# A nanobody meets a metallo-endopeptidase, side chain by side chain

The target is an ImmA/IrrE family metallo-endopeptidase from Eubacteriales.

Target sequence: MRIPEKVKVLYKEYRISEQVNLHDEKGELFGQIHYLPQEIVLNADAAEEQKKATLVHEIVHALDEMYNIGLKEKQVEKLGTALYMLQKDNPGLFSE

Starting nanobody, numbered sequentially along the chain: QVQLVESGGGLVQAGGSLRLSCAASGRTDDIYGMGWFRQAPGKEREFVAVVIWSTGRTDYAHSVKGRFTISRDNAKNTVYLQMNSLKPEDTAVYYCAVKMPLNSYRLSYYWGQGTQVTVSS

The predicted pose of the binder on its target:
Amino acid sequence: MRIPEKVKVLYKEYRISEQVNLHDEKGELFGQIHYLPQEIVLNADAAEEQKKATLVHEIVHALDEMYNIGLKEKQVEKLGTALYMLQKDNPGLFSE
Amino acid sequence: QVQLVESGGGLVQAGGSLRLSCAASGRTDDIYGMGWFRQAPGKEREFVAVVIWSTGRTDYAHSVKGRFTISRDNAKNTVYLQMNSLKPEDTAVYYCAVKMPLNSYRLSYYWGQGTQVTVSS
């Protein structure tokens, strides 16, 4: 999988960018999603495979938001990991 | 558990140089970066420099840019801090730090015991 510049989740398009020293008030993060401005930010210091896994994690948050699923953070974490491994183990699953 | 062993501290005159070393052992597979913080008496611990393992990116506190150089030896899980043009205000305990995952979405620093650097005028 490659990290695109943007991803469309239902009607909304999220711009993907990278930032060094990505953090919030509690410390440094691997990634963030900002729903109103429609941004996904990845930690630029992470290894490439970690960035891809983090992107899938943030996409699960976007899916949860757009479809009003009501996932808890632990479910997002587990589902994100599972989906990342699924697409990695099955290249082309979501393409022709 | 990760263990950190610092060395290279000491007493030096202003304008002089020192080289600090820090070796990580134990749980080292998840190292994201290694670096240095310092703490002067009566002050809070402050960032000095970091090198990122995956990219080699370095970052420095403004107060040390151009005087200090961080480098790494990934094979030995070792980081070095070359400190040139030392000033009395560089006097502090210097702590090696390793940046590692805290969990699946956060990173944190783990600290060594520190090594004293004293710069006399």

All structures and binding effects here are computed predictions, and none is an experimental measurement.

## The CDR2 and CDR3 loops

Q: Does Arg57→Ser + Pro101→Tyr + Leu107→Phe compromise binding relative to the reference, our best design so far? In the starting nanobody, Arg57 in CDR2 touches target Val20 and forms a salt bridge with target Asp45. In CDR3, Pro101 and Leu107 lean on target Phe30, and Leu107 also touches target Glu28, with a hydrogen bond between their backbones.

A: Yes, predicted binding is badly compromised, and no reliable complex emerges. Losing a charge pair while crowding target Phe30 with two rings could explain it, though the effects cannot be separated.

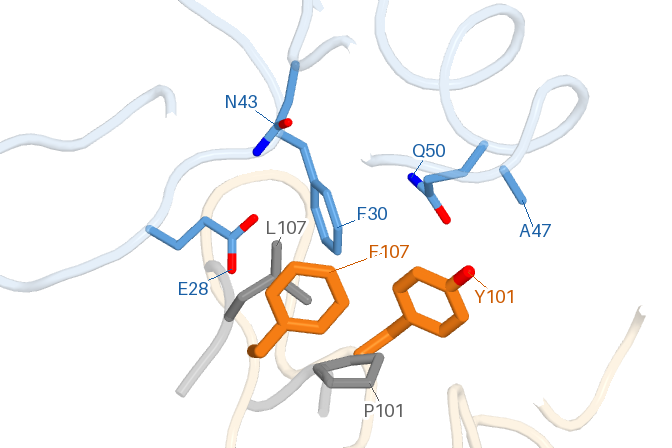
Leu107→Phe and Pro101→Tyr near target Glu28 and Phe30, with old side chains in gray, new ones in orange and target residues in blue. Only one of the repeated predictions is pictured each time, with dashes for its possible hydrogen bonds; only those that persist from model to model count as bonds in the text.

Q: How would you characterise the outcome of Thr55→Tyr + Ser104→Phe? Thr55 in CDR2 only grazes target Ala44, while Ser104 in CDR3 hydrogen-bonds to target Glu77.

A: Predicted binding improves, and this becomes the reference. Tyr55 reaches a target helix, hydrogen-bonding to its Glu48 and Lys51 and lying against the lysine. Phe104 gives up the hydrogen bond but still touches target Glu77. Either larger side chain may help by covering more surface.

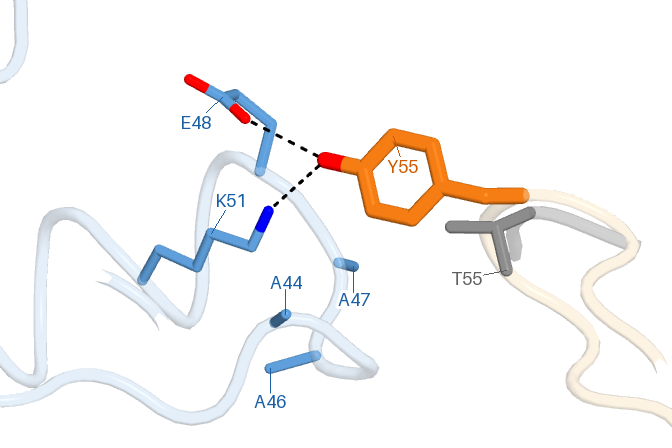
Thr55→Tyr beside target Ala44, Glu48 and Lys51.

Q: Would you expect Ile52→Leu to improve, impair or maintain binding? Ile52 in CDR2 rests against target Asp45.

A: It likely maintains it, so the reference stays. Leu52 makes the same contact, while the binder's Ser54 trades packing on target Ala47 for a hydrogen bond to its backbone. Either hydrophobic isomer seems to fit.

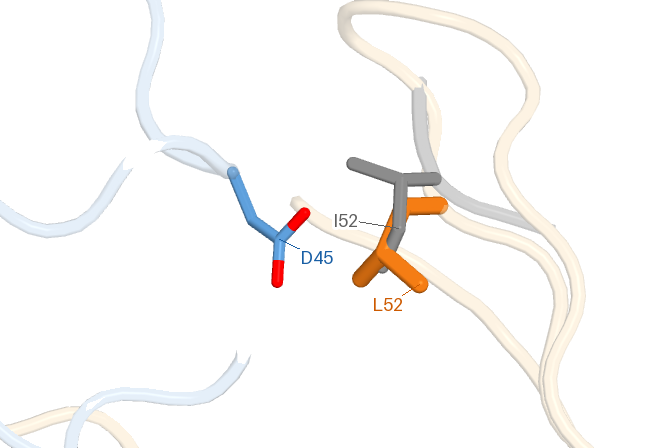
Ile52→Leu next to target Asp45.

Q: With Ile52→Pro + Arg106→His, does the binder become less sticky? Ile52 touches target Asp45, and Arg106 in CDR3 forms a salt bridge with target Asp24 while lying along the target's Lys26 and Leu29.

A: Yes, far less sticky in the prediction, with no dependable binding position. Proline may distort CDR2, and histidine lacks arginine's reach and reliable positive charge. The variant is dropped.

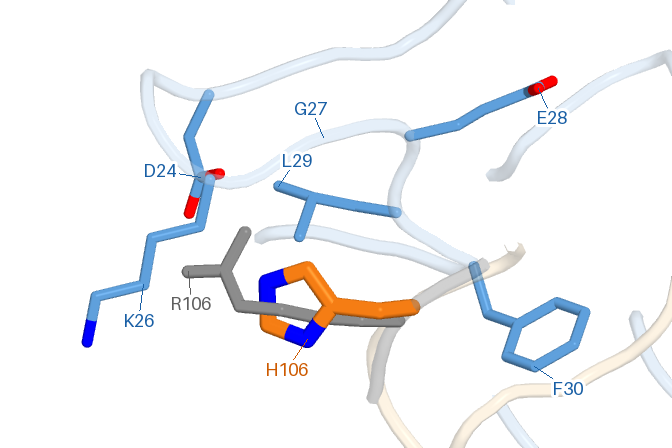
Arg106→His by the target loop carrying Asp24, Lys26 and Leu29.

## CDR1 and the neighbouring loops

Q: Is Tyr32→Phe + Ile52→Pro predicted to be a stronger or weaker binder than the reference? Tyr32 in CDR1 touches target Phe30 and Ala46, and Ile52 sits against target Asp45.

A: Much weaker, by prediction, and the complex cannot be placed with confidence. This variant shares Pro52 with the previous one, which casts suspicion on proline's rigid backbone without isolating it.

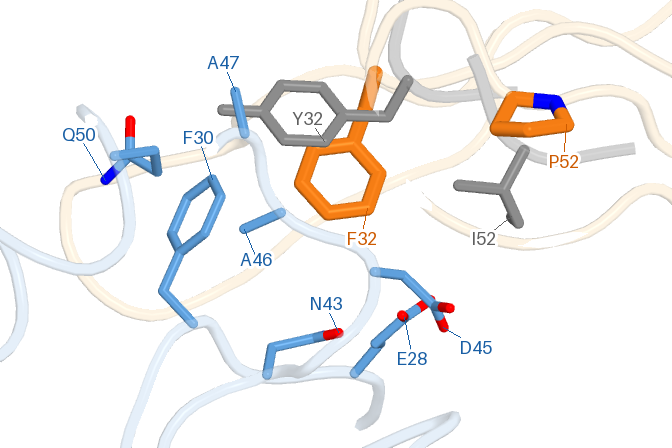
Tyr32→Phe and Ile52→Pro near target Phe30, Asp45 and Ala46.

Q: Does Arg57→Ser + Phe104→Met + Tyr105→Arg compromise binding? Arg57 pairs with target Asp45 and touches target Val20, and Phe104 touches target Glu77. Tyr105 in CDR3 pairs backbones with target Phe30, touches target His57 and hydrogen-bonds to target Glu73.

A: Yes, predicted binding falls steeply, leaving no credible arrangement to inspect. Ser57 again appears in such a variant, hinting that the salt bridge matters, though two rings disappear here too. The reference stands.

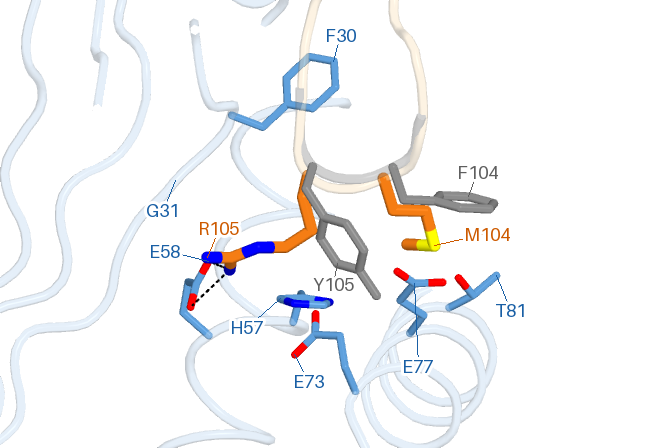
Tyr105→Arg and Phe104→Met near target Phe30, His57, Glu73 and Glu77.

Q: How would you describe the effect of Arg106→Lys + Leu107→Ile? Arg106 engages target Asp24, Lys26 and Leu29. Leu107 lies against target Glu28 and Phe30, its backbone bonded to the glutamate's.

A: Predicted binding is impaired, so neither mutation is kept. Ile107 retains those contacts and adds target Leu29, but Lys106 loses the salt bridge and merely brushes the loop. Charge alone may be insufficient without arginine's longer reach and flat guanidinium group, although the branching of Ile107 could also contribute.

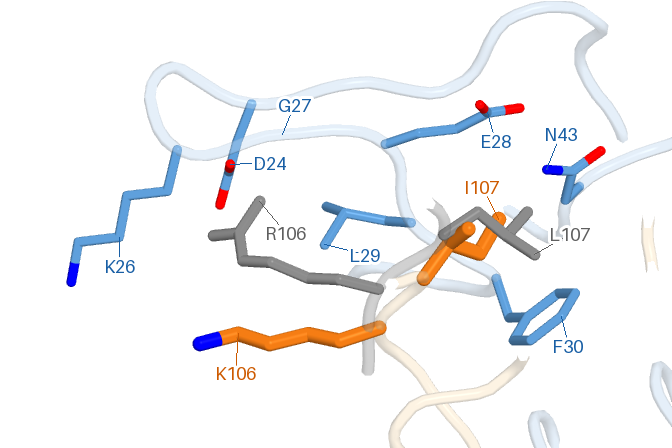
Leu107→Ile and Arg106→Lys beside target Asp24, Glu28, Leu29 and Phe30.

Q: Is Tyr32→Phe alone likely to improve, impair or maintain binding? Tyr32 sits against target Phe30 and Ala46.

A: It likely improves it, and this is the new reference. Phe32 keeps both contacts and adds target Asp45. The binder's Tyr55 shifts too, losing a hydrogen bond to target Glu48 but touching target Asp45 and bonding to the backbone of target Ala46. Without its hydroxyl, the ring at 32 probably settles more snugly. The result also points to Pro52 as the trouble in their earlier pairing.

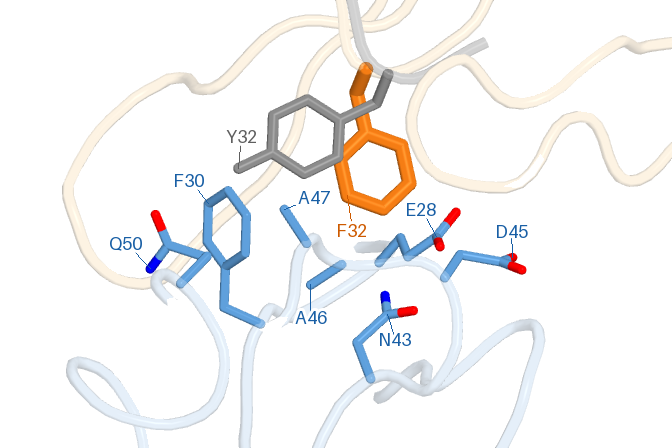
Tyr32→Phe among target Phe30, Asp45 and Ala46.

## Along the target's Glu28 and Asp45 loops

Q: Does Ser54→Val make the binder less sticky? Ser54 in CDR2 hydrogen-bonds to the backbone of target Asp45 and touches target Ala47.

A: No, it is predicted to be about equally sticky, and serine stays. Val54 still touches target Ala47 but loses the hydrogen bond, suggesting that this bond contributes little or that hydrophobic contact compensates.

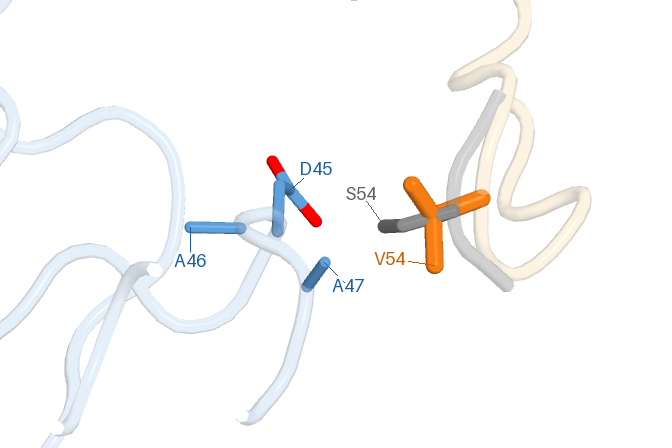
Ser54→Val beside target Asp45, Ala46 and Ala47.

Q: Is Arg106→Glu + Leu107→Val predicted to bind more strongly or more weakly than the reference? Arg106 forms its salt bridge with target Asp24, while Leu107 covers target Glu28 and Phe30.

A: Far more weakly, according to the prediction. Val107 preserves the backbone bond and packing, but Glu106 loses the salt bridge and hardly meets the target. An acid is probably unwelcome near target Asp24 and Glu28. The binder's Phe104 also leaves target His57, so the disturbance seems to spread along CDR3.

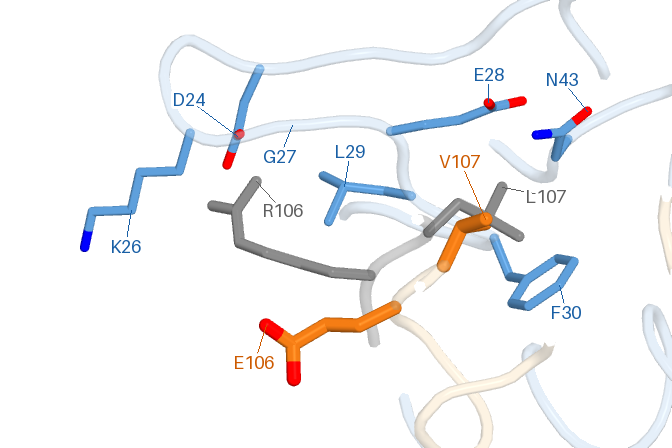
Leu107→Val and Arg106→Glu near target Asp24, Glu28 and Phe30.

Q: Is binding compromised by Phe32→Tyr + Leu107→Met? Phe32 touches target Phe30, Asp45 and Ala46, and Leu107 meets the same phenylalanine along with target Glu28.

A: Yes, severely in the prediction, which finds no convincing complex. Tyr32 is compatible with a well-defined complex in earlier designs, so flexible Met107, or the combination, is the likelier cause. The reference is unchanged.

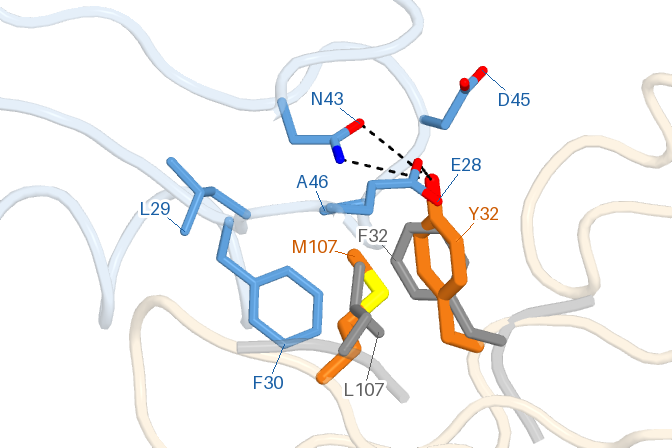
Phe32→Tyr and Leu107→Met around target Glu28, Phe30 and Ala46.

Q: How would you characterise Phe32→Tyr + Phe104→Pro? Phe32 touches target Phe30, Asp45 and Ala46, while Phe104 in this reference lies against the target's helical residues His57 and Glu77.

A: Predicted binding is impaired, and the variant is set aside. Tyr32 loses target Asp45, and Pro104 makes only glancing contacts. Restoring the hydroxyl undoes an earlier gain, and proline is probably too compact to span the helices.

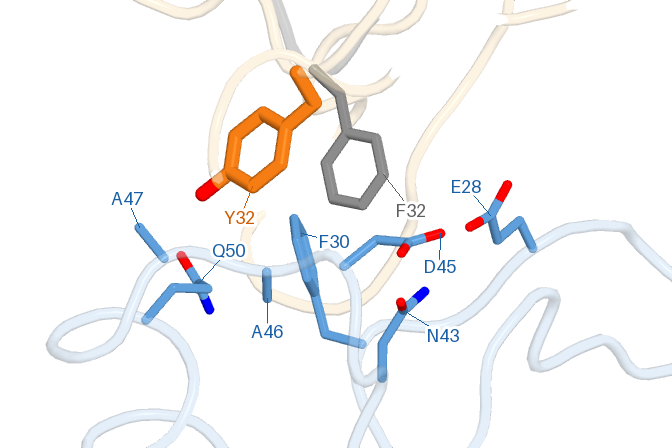
Phe32→Tyr near target Phe30, Asp45 and Ala46.

Q: Would you estimate that Ser54→Trp + Pro101→Tyr improves, impairs or maintains binding? Ser54 meets target Asp45 and Ala47, and Pro101 rests on target Phe30.

A: It likely impairs it heavily. Both new residues keep the old contacts, and Trp54 adds target Ala46, so their own contacts do not explain the drop. Nearby, the binder's Tyr55 loses its bonds to the backbone of target Ala46 and Glu48, and its Arg57 leaves target Val20. The added bulk may displace these neighbours.

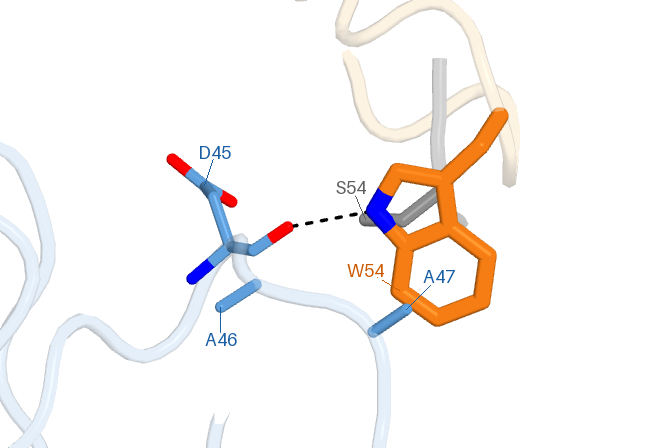
Ser54→Trp beside target Asp45, Ala46 and Ala47.

## Around the target's Phe30 and helices

Q: With Phe32→Met + Phe104→Leu, does the binder lose stickiness? The Phe32 ring touches target Phe30, Asp45 and Ala46, and the Phe104 ring touches target His57 and Glu77.

A: Yes, it is predicted to be less sticky, so both rings stay. Met32 loses target Asp45, and Leu104 slips off both partners. Both replacements are hydrophobic, which suggests that a flat aromatic shape matters at one or both sites.

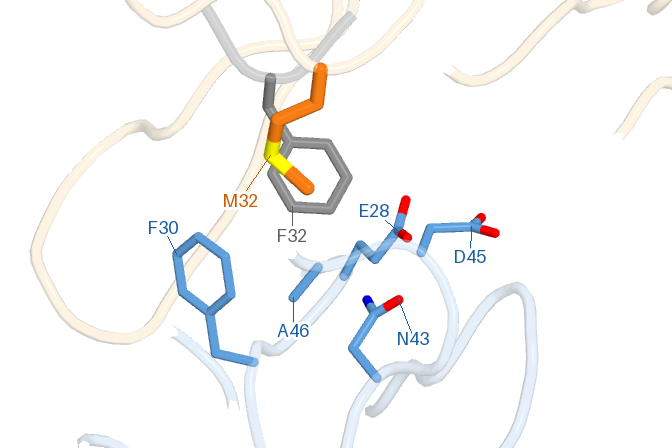
Phe32→Met near target Phe30, Asp45 and Ala46.

Q: Is Tyr105→Arg + Ser108→Ala + Tyr109→Trp stronger or weaker than the reference? Tyr105 now holds the target only through its backbone bond to target Phe30. Ser108 and Tyr109, also in CDR3, make no lasting contact.

A: It is predicted to be stronger and becomes the reference. Arg105 keeps the backbone bond, and Ala108 and Trp109 stay clear of the target, so contacts offer no explanation. Extra positive charge near an acidic surface, or a better-supported loop, might help, but no single mutation can take the credit.

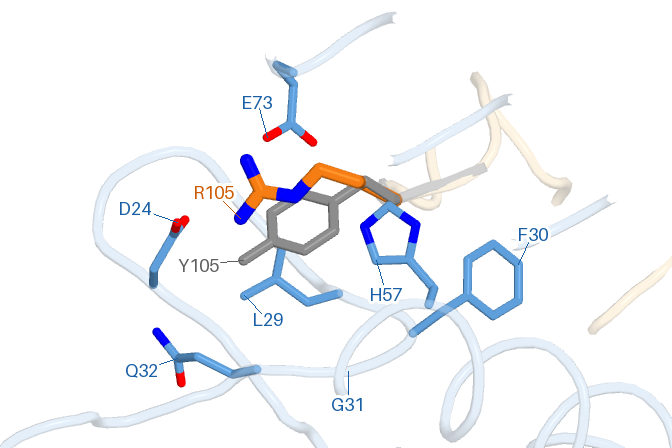
Tyr105→Arg near target Phe30, His57 and Glu73.

Q: Does Phe104→Gln + Leu107→Thr compromise binding? Phe104 lies on target His57 and Glu77, and Leu107 on target Glu28 and Phe30.

A: Yes, predicted binding is far weaker. Gln104 gains a hydrogen bond to target Thr81 but loses target His57. Thr107 keeps its backbone bond but no longer packs against target Glu28. The new polar contact apparently cannot repay the lost hydrophobic coverage.

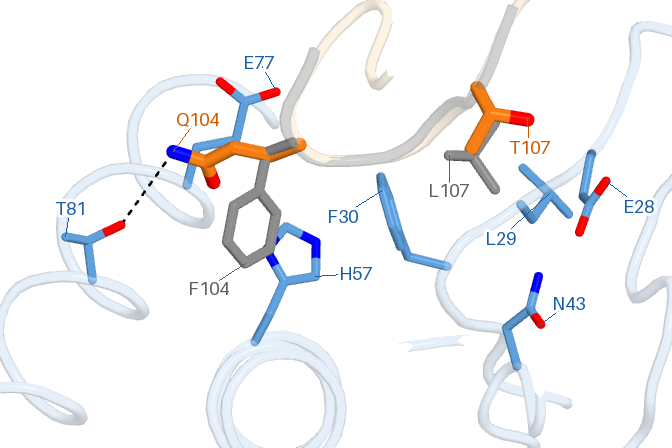
Phe104→Gln and Leu107→Thr near target Glu28, Phe30, His57, Glu77 and Thr81.

## What this target wants

The best design carries Tyr32→Phe + Thr55→Tyr + Ser104→Phe + Tyr105→Arg + Ser108→Ala + Tyr109→Trp. It has a confidently modelled interface and is predicted to bind far better than the starting nanobody.

Final sequence: QVQLVESGGGLVQAGGSLRLSCAASGRTDDIFGMGWFRQAPGKEREFVAVVIWSYGRTDYAHSVKGRFTISRDNAKNTVYLQMNSLKPEDTAVYYCAVKMPLNFRRLAWYWGQGTQVTVSS

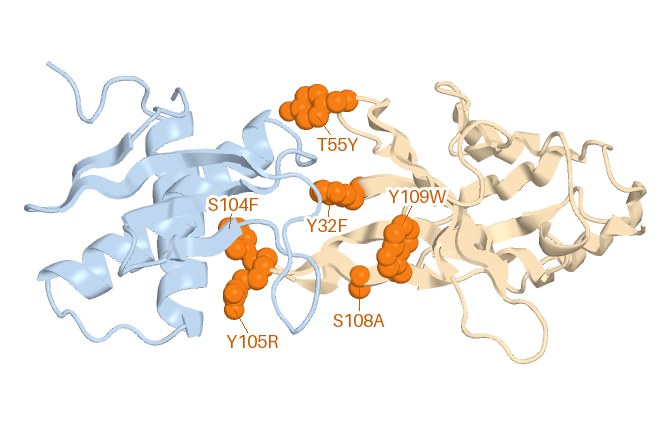
The final complex, with the target in pale blue, the binder in pale orange and side chains that differ from the start as orange spheres.

The predictions favor a hydrophobic cluster around target Phe30, built from the binder's Phe32, Pro101 and Leu107. Phenylalanine over tyrosine at 32 is the one gain traced to a single mutation. Binder positions 105 and 107 secure this region through backbone bonds to target Phe30 and Glu28.

Around that cluster, they favor positive side chains facing the target's acids: Arg57 with target Asp45, Lys99 with target Glu28, and Arg106 with target Asp24. Lys99 is never varied, so its case rests on contacts alone. Aromatics reach the helices, with Tyr55 bonding to target Glu48 and Lys51, and Phe104 covering target His57 and Glu77.

There is some freedom in CDR2, where 52 accepts isoleucine or leucine and 54 accepts serine or valine. The predictions argue against proline at 52, serine at 57, extra bulk at 54 and 101, losing the ring at 104, and replacing Arg106 or Leu107. These cautions come from combined mutations, so each is less certain for any one position.